Designing an antibody Fv against a Sungbacteria transglycosylase SLT domain protein

This site poses a problem of mixed chemistry. Acidic and basic side chains sit close together on its helices and loops, among nonpolar patches and exposed backbone, so a binder must cover the greasy parts without stranding a charge. The target is a transglycosylase SLT domain-containing protein from Candidatus Sungbacteria, possibly just one domain of it. Every binding verdict here comes from a computed interface, and neither structures nor outcomes are measured.

Target sequence: MDVKEFAERTAREAGLRPDLIQNLIRCESEWKLDAKGDNGASYGILQFKAPTFALFSKKYGLEDLEIENPYHQIELASLMIRDGYIIHWKNCGKKLGLIK

Starting Fv: VH: QVQLQQSGAELVKPGASVKLSCKASGYTRYIPPSYWVKQRPGQGLEWIGEIDPRDGETNFNEKFKSKATLTVDKSSSTAYMQLSSLTSEDSAVYYCTRALTFHYWGQGTLVTVSA VL: DIQMTQSPASLSVSVGETVTITCRASENIGNQLAWYQQKQGKSPQLLVYAALLLPDGVPSRFSGSGSGTQYSLKINSLQSEDFGSYYCQHVDDDLSTFGGGTKLEIK

Predicted structure:
Amino acid sequence: MDVKEFAERTAREAGLRPDLIQNLIRCESEWKLDAKGDNGASYGILQFKAPTFALFSKKYGLEDLEIENPYHQIELASLMIRDGYIIHWKNCGKKLGLIK
Amino acid sequence: QVQLQQSGAELVKPGASVKLSCKASGYTRYIPPSYWVKQRPGQGLEWIGEIDPRDGETNFNEKFKSKATLTVDKSSSTAYMQLSSLTSEDSAVYYCTRALTFHYWGQGTLVTVSA
Amino acid sequence: DIQMTQSPASLSVSVGETVTITCRASENIGNQLAWYQQKQGKSPQLLVYAALLLPDGVPSRFSGSGSGTQYSLKINSLQSEDFGSYYCQHVDDDLSTFGGGTKLEIK
Repeated sequence: MDVKEFAERTAREAGLRPDLIQNLIRCESEWKLDAKGDNGASYGILQFKAPTFALFSKKYGLEDLEIENPYHQIELASLMIRDGYIIHWKNCGKKLGLIK
Repeated sequence: QVQLQQSGAELVKPGASVKLSCKASGYTRYIPPSYWVKQRPGQGLEWIGEIDPRDGETNFNEKFKSKATLTVDKSSSTAYMQLSSLTSEDSAVYYCTRALTFHYWGQGTLVTVSA
Repeated sequence: DIQMTQSPASLSVSVGETVTITCRASENIGNQLAWYQQKQGKSPQLLVYAALLLPDGVPSRFSGSGSGTQYSLKINSLQSEDFGSYYCQHVDDDLSTFGGGTKLEIK
């Protein structure tokens, strides 16, 4: 399953609008799987910071997730967004009207 | 699709205990904590507490800490709430939910405490 | 504990009107706020999460707004199926708090 299709299905399964994660990915990285931002502090398709990725992976009992894996970033982000943690994508969240 | 099925209505006497169940289905990789909510007739919603199915850790609204006991059976994906020392104040509909933002709700269980 | 003050407690309105329900938190809750609709005899259903976001399937006539301590739910062009009770909730990992609710009745 390609990454775009996976983002849509994962959003649907979490009860989110189907394009929410896709739009966030487009804003954060333009779908570049190995994107680096914030002077190297943010990584991947959804620009996770390693401490944040580790913290929430532990919170959800998904400690086998790897930040380098774009499918894992999508899975973790879907849970975070469903639970109201969209603030971790503050800049793109504002651009997309997801955060004031 | 996630579904939460709650046990049937209970008619009980004051001073008794009752154990309510909530069976979850449709989850794949992550099974979120179970949450419980009380609603008395014509009244609003009250958060009771939560239980994490991974380690059995609980967290309660202080109001319900001595009233409710939460347990989970991992093998059947079923959460339980026991209400003790029942009074008329405990007559209510009790909902189970899953996820921190309550995207999934059970159908509710009516508990009626009557002499 | 964070207190959630919801207003009004009840509202009589006609189909087609625009309705605004407000919720005030006792301290800044950082948009960790949800709105629920409960129709008579049914379970509550999520309308808004993270103060602004609508789940899939929620009609666009519903919208959430606010930040800090002040939040609102707006229903544009009210439909007959929108009558019922509405609740806000401060969403927190340790302890969640519901507002007192708003009963929306047909005039």

Binder residues carry H: for the heavy chain or L: for the light chain, and target residues have no prefix. Numbering runs sequentially along each chain. Each design is built on the running best, initially the starting Fv.

The first design is H:R54K/L:Q32R/L:D93E. H:R54, in CDR-H2, hydrogen bonds to the backbone of K58 and K59 and rests against G61. L:Q32, in CDR-L1, grazes Y85, while L:D93, in CDR-L3, forms a salt bridge with K59 and a hydrogen bond to Y85. Predicted binding goes down. The complex has no reliable pose, so the new contacts are unknown and no single swap can be blamed.

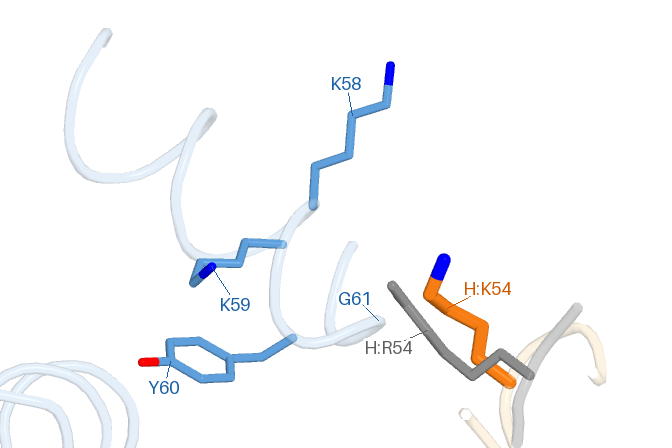
H:R54K beside K58, K59, Y60 and G61, with the old side chain gray, the new one orange and target residues blue. Dashes in these pictures mark polar contacts in a single prediction; the text goes by what most predictions agree on, which may be fewer bonds.

H:R54K/L:Q32R repeats the changes at the K58 and K59 backbone and beside Y85, leaving L:D93 alone. The result is a predicted regression from the running best. The pose is again uncertain, and the setback evidently does not require L:D93E.

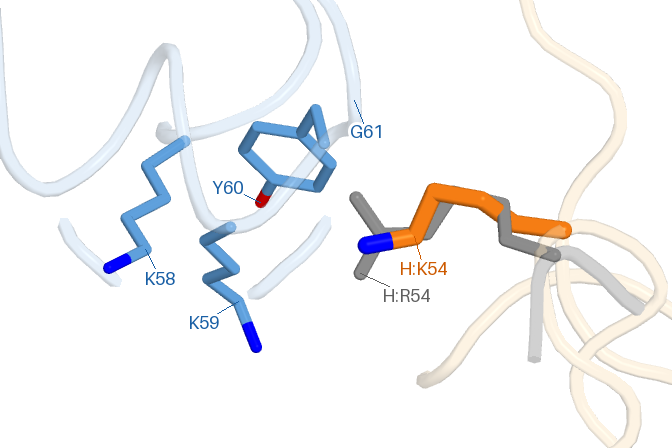
H:R54K with target residues K58 through G61.

In H:Y30K/L:L54M, the CDR-H1 tyrosine being replaced lies against Y60 and L79, and the CDR-L2 leucine only brushes R17. Compared with the running best, this binder shows a predicted loss of affinity. No dependable pose emerges. Lysine may be a poor substitute for a ring on that largely nonpolar patch, though the methionine could contribute.

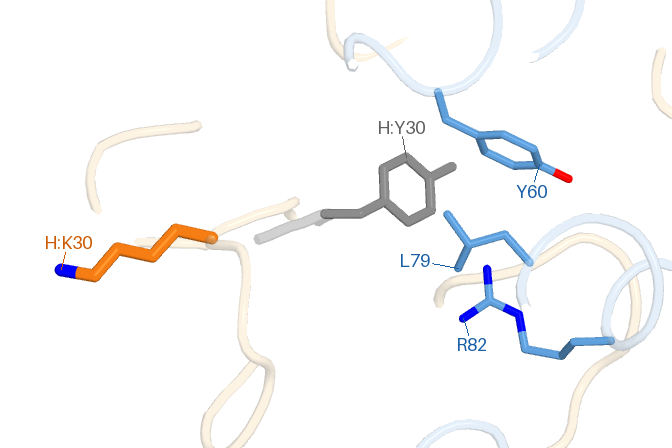
H:Y30K laid onto the earlier design's pose, near Y60, L79 and R82.

H:I31V/H:R54K/L:D93E trims a CDR-H1 isoleucine that has no steady target contact, and revisits the arginine at the K58 and K59 backbone and the aspartate at K59 and Y85. Predicted binding goes up, and this becomes the running best. H:V31 makes no steady contact either, H:K54 only skims K58, K59 and G61, and L:E93 keeps the aspartate's salt bridge and hydrogen bond. These contacts do not explain the gain, which belongs to the swaps as a group.

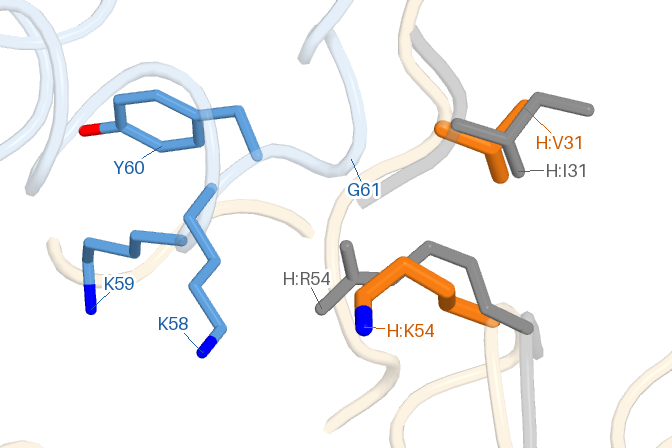
H:R54K and H:I31V, with target residues K58 through G61.

H:L100Y/L:Y49R changes a CDR-H3 leucine that sits against D83 and Y85 and hydrogen bonds to D83 through its backbone. It also replaces a framework tyrosine covering L16, I81 and R82. The prediction is a large regression from the running best. With no trustworthy pose, either swap is suspect: tyrosine may crowd the leucine's space, and arginine would bring positive charge to nonpolar residues and R82.

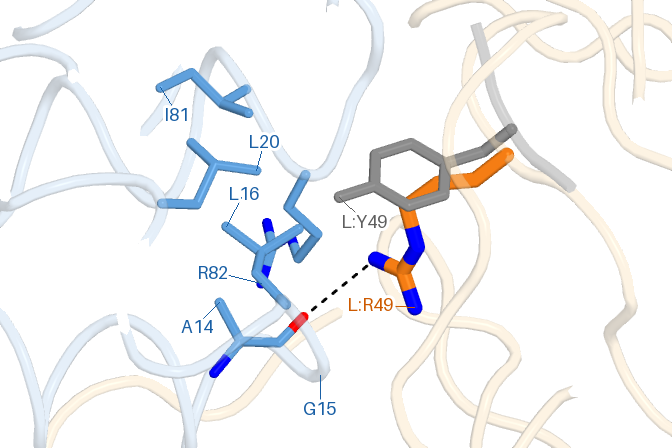
L:Y49R near A14, G15, L16, L20, I81 and R82.

L:Q32R on its own replaces a glutamine that now lightly touches D83, G84 and Y85. Relative to the running best, the binder shows a large loss of predicted affinity. Its placement is unresolved, but arginine may simply be too long for this spot, despite the nearby acid. The swap is also the likely liability in the first two designs.

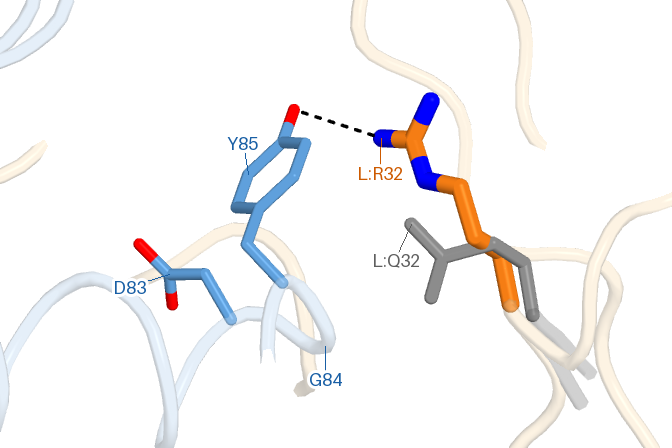
L:Q32R beside D83, G84 and Y85.

L:L53I exchanges a CDR-L2 leucine resting on L98 for its isomer. Predicted binding drops sharply. The model cannot settle on a pose. Size and greasiness are unchanged, so shape is the probable cause: isoleucine branches next to the backbone, which could disturb the loop or its fit against L98.

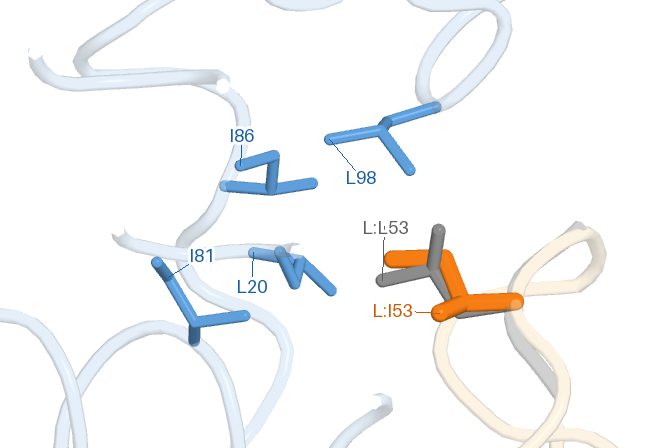
L:L53I among L20, I81, I86 and L98.

L:L52G/L:P55G removes two CDR-L2 side chains, a leucine lying along I99 and K100 and a proline grazing G15 and R17. This is predicted to be a large step back from the running best. No firm pose remains. The glycines plausibly cost both nonpolar contact and loop stiffness, in unknown shares.

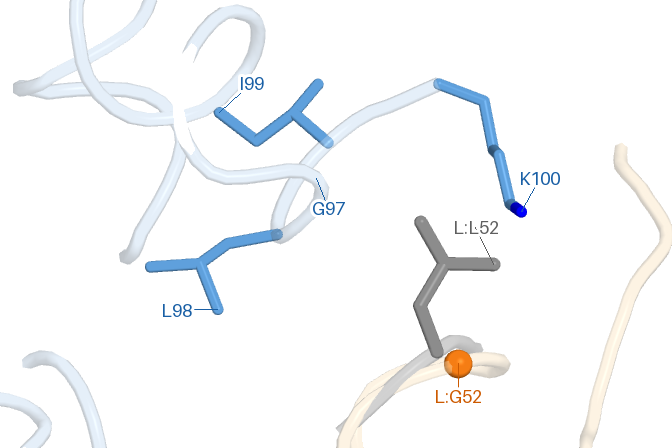
L:L52G beside G97, L98, I99 and K100.

H:Y30E/H:H103Q replaces the tyrosine on Y60 and L79, along with a CDR-H3 histidine that leans on R82 and hydrogen bonds to its backbone. Against the running best, predicted affinity falls a long way. The pose is indeterminate. Glutamate, like lysine, may be too polar for the tyrosine's patch, and glutamine lacks the histidine's flat ring, but the effects cannot be separated.

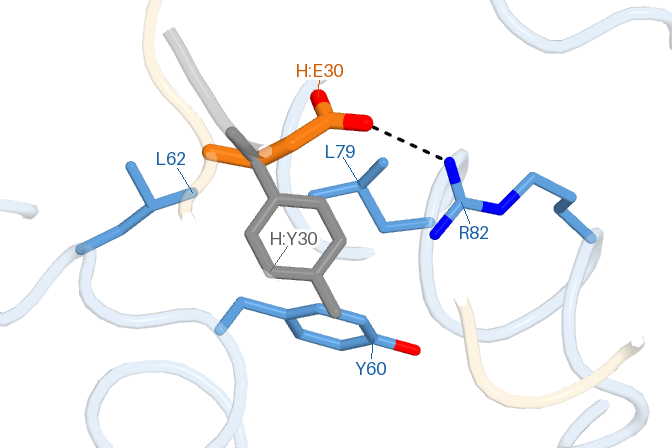
H:Y30E near Y60, L62, L79 and R82.

H:L100T/L:P55I alters the leucine against D83 and Y85 and the proline at the edge of G15 and R17. Computed binding goes down steeply. There is no credible pose to inspect. Threonine may be too short and polar to cover Y85, while losing the proline could loosen CDR-L2.

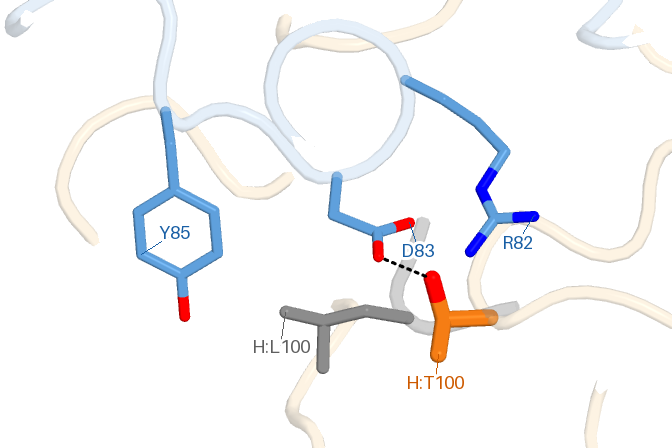
H:L100T beside R82, D83 and Y85.

H:R29I replaces a CDR-H1 arginine that lies against L62 and forms salt bridges with D64 and E75. The predicted outcome is a major regression from the running best. The complex is no longer placed reliably. Isoleucine might suit L62 but offers the acids nothing, so lost charge pairing is the likely cause.

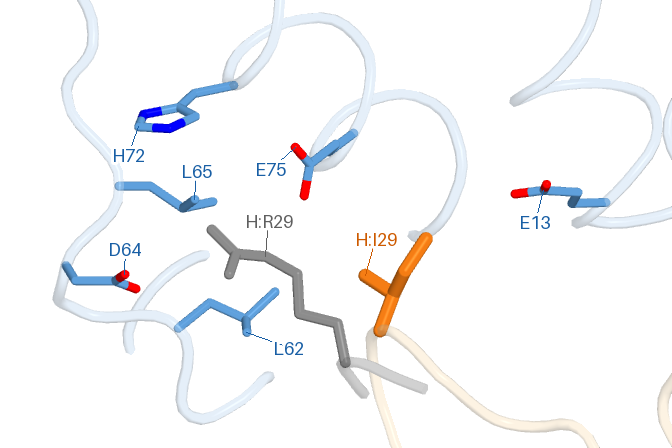
H:R29I laid onto the earlier design's pose, near L62, D64, L65 and E75.

H:Y30W/H:H103Y/L:Y49F trades one ring for another at the tyrosine on Y60 and L79, the histidine on R82, and the tyrosine over L16, I81 and R82. In comparison to the running best, the binder suffers a large predicted loss of affinity. No convincing pose is found. Aromatic character alone seems insufficient at one or more of these positions, where ring size or polar atoms may matter.

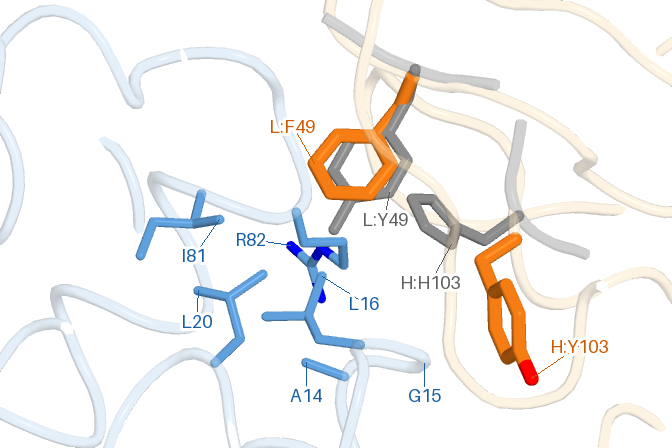
L:Y49F and H:H103Y, with L16, I81 and R82 among the target residues drawn.

H:L100E/L:D56E puts an acid in place of the leucine on D83 and Y85. It also lengthens a CDR-L2 aspartate that touches P18 and shares a backbone-to-backbone hydrogen bond with G15. Predicted binding falls heavily. The pose is unreliable. L:D56E keeps its charge, so the new acid near D83 looks the likelier problem, though this pair cannot establish that.

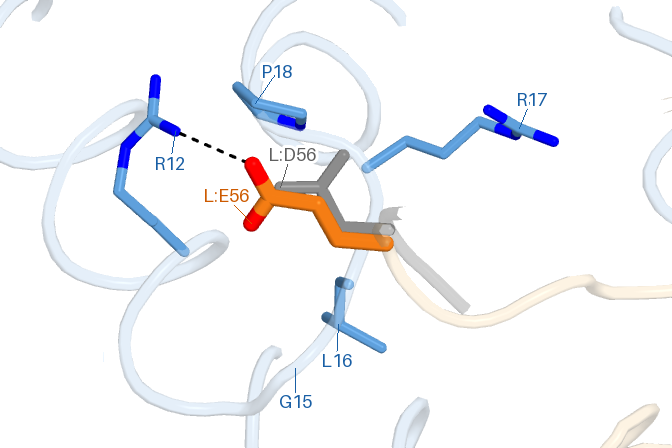
L:D56E near R12, G15, L16, R17 and P18.

H:L100E alone changes only the leucine against D83 and Y85. It registers as a large predicted regression from the running best. The pose again fails to resolve. Glutamate probably repels D83 while giving up nonpolar contact with Y85. This swap suffices for a large loss, leaving the effect of L:D56E unknown.

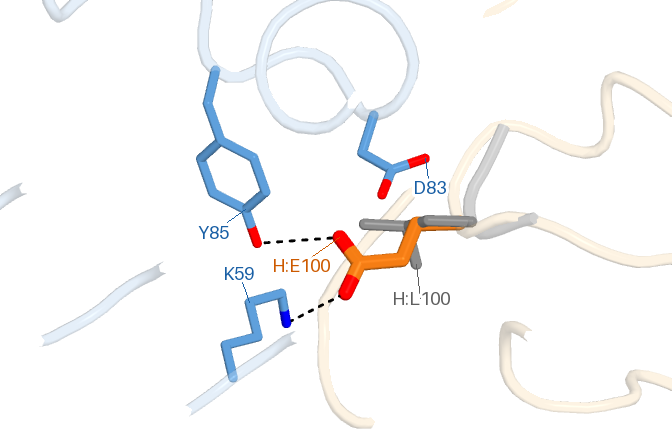
H:L100E near K59, D83 and Y85.

L:L33V shortens a CDR-L1 leucine with no steady target contact. Compared with the running best, the binder shows a large gain in predicted affinity, and it takes over as the running best. The valine has no steady contact either, but L:N31 gains a hydrogen bond to the G84 backbone and L:D56 a salt bridge with R12. The smaller side chain probably acts indirectly, letting the light-chain loops settle differently against the target.

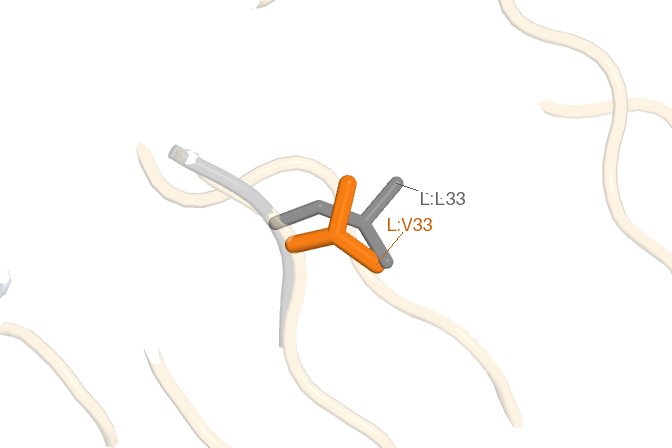
L:L33V, with no target residue close enough to be drawn.

L:V33L/L:E93D restores the starting residues at the noncontacting valine and at the glutamate paired with K59 and Y85. Predicted binding goes down by a wide margin. L:D93 retains both interactions and L:L33 stays off the target, but the L:N31 bond to G84 and the L:D56 bridge to R12 disappear. That mirrors the previous design and points to the loss of valine, although a share for the shorter acid cannot be excluded.

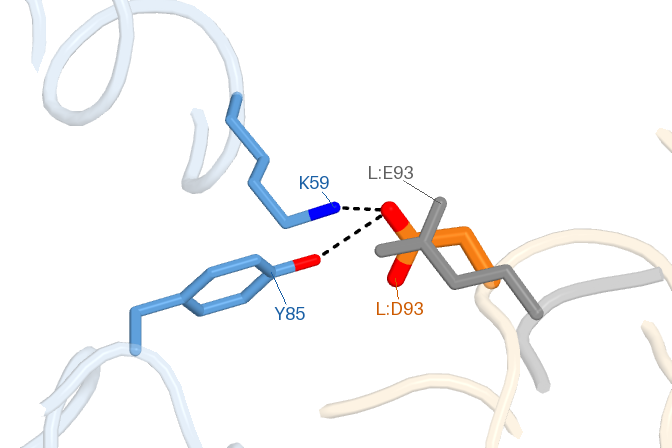
L:E93D beside K59 and Y85.

H:A99E/H:Y104Q changes a CDR-H3 alanine that touches R82 and a tyrosine in the same loop that skims E13, A14 and G15. This is a predicted improvement on the running best, and both swaps are carried forward. H:E99 keeps the contact with R82 and adds a salt bridge to it, despite the like charge of D83 nearby, while H:Q104 has no steady contact. H:K54 and H:T101 gain hydrogen bonds to the backbone of K59 and D83 respectively, and L:S67 meets K100. H:Y30 lets go of L79, and L:Y49 of L16 and I81. The salt bridge is a plausible driver, but neither swap is tested alone.

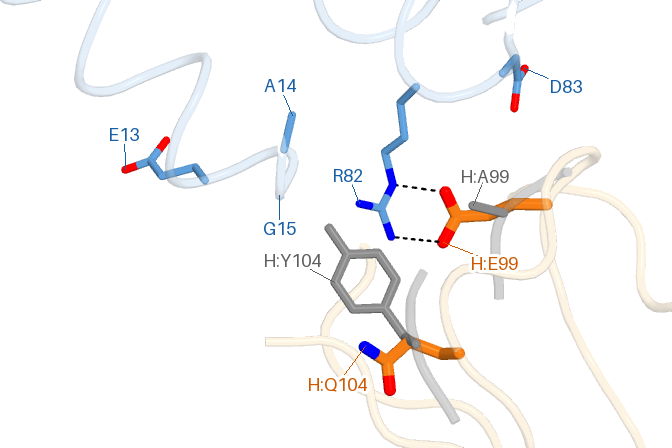
H:A99E and H:Y104Q, with E13, A14, G15, R82 and D83.

H:L100P places proline at the leucine lying against D83 and Y85. Relative to the running best, predicted affinity drops greatly. Proline keeps contact with D83 but loses Y85, H:T101 loses its hydrogen bonds to the R82 and D83 backbone, and L:L52 leaves L98. Renewed contacts of H:Y30 with L79 and L:Y49 with L16 do not compensate. Proline probably reshapes CDR-H3 and, like the other replacements here, fails to reproduce leucine's nonpolar fit.

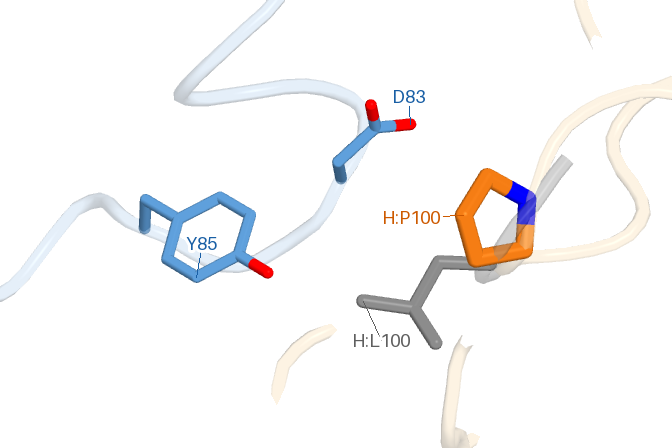
H:L100P beside D83 and Y85.

The best design overall carries H:I31V/H:R54K/H:A99E/H:Y104Q/L:L33V/L:D93E. It has a confidently modelled interface and is predicted to bind far better than the starting Fv.

Final Fv: VH: QVQLQQSGAELVKPGASVKLSCKASGYTRYVPPSYWVKQRPGQGLEWIGEIDPKDGETNFNEKFKSKATLTVDKSSSTAYMQLSSLTSEDSAVYYCTRELTFHQWGQGTLVTVSA VL: DIQMTQSPASLSVSVGETVTITCRASENIGNQVAWYQQKQGKSPQLLVYAALLLPDGVPSRFSGSGSGTQYSLKINSLQSEDFGSYYCQHVDEDLSTFGGGTKLEIK

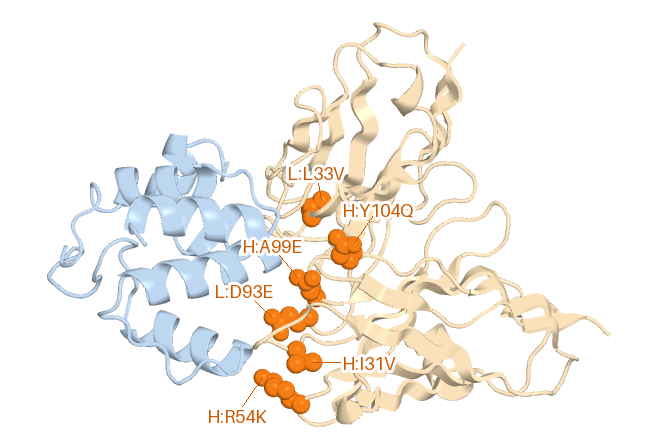
The whole final complex, with the target pale blue, the binder pale orange and side chains that differ from the start as orange spheres.

The predictions favor a binder that grips the stretch from R82 to Y85. Leucine at H:100 covers D83 and Y85, H:T101 and H:H103 hydrogen bond to the target backbone there, and L:N31 and L:A50 meet G84. Charges are favored where they have a partner: arginine at H:29 for D64 and E75, an acid at L:93 for K59 and, on the evidence of a paired swap, glutamate at H:99 for R82.

The nonpolar patches appear to want particular shapes. Leucines at L:52 and L:53 cover I86 and L98 through K100, and tyrosine at H:30 meets Y60, although L:52 and H:30 are only tested alongside other swaps. L:P55, L:D56 and L:V58 secure the G15 to P18 loop largely through backbone hydrogen bonds. Behind the interface, the predictions favor the smaller valine at L:33.

They argue against glutamate or proline at H:100, arginine at L:32, isoleucine at L:53 and giving up the arginine at H:29 for a nonpolar residue. Combinations that put a charge at H:30 or L:49, or glycines in CDR-L2, also fare poorly, though the blame there is less certain.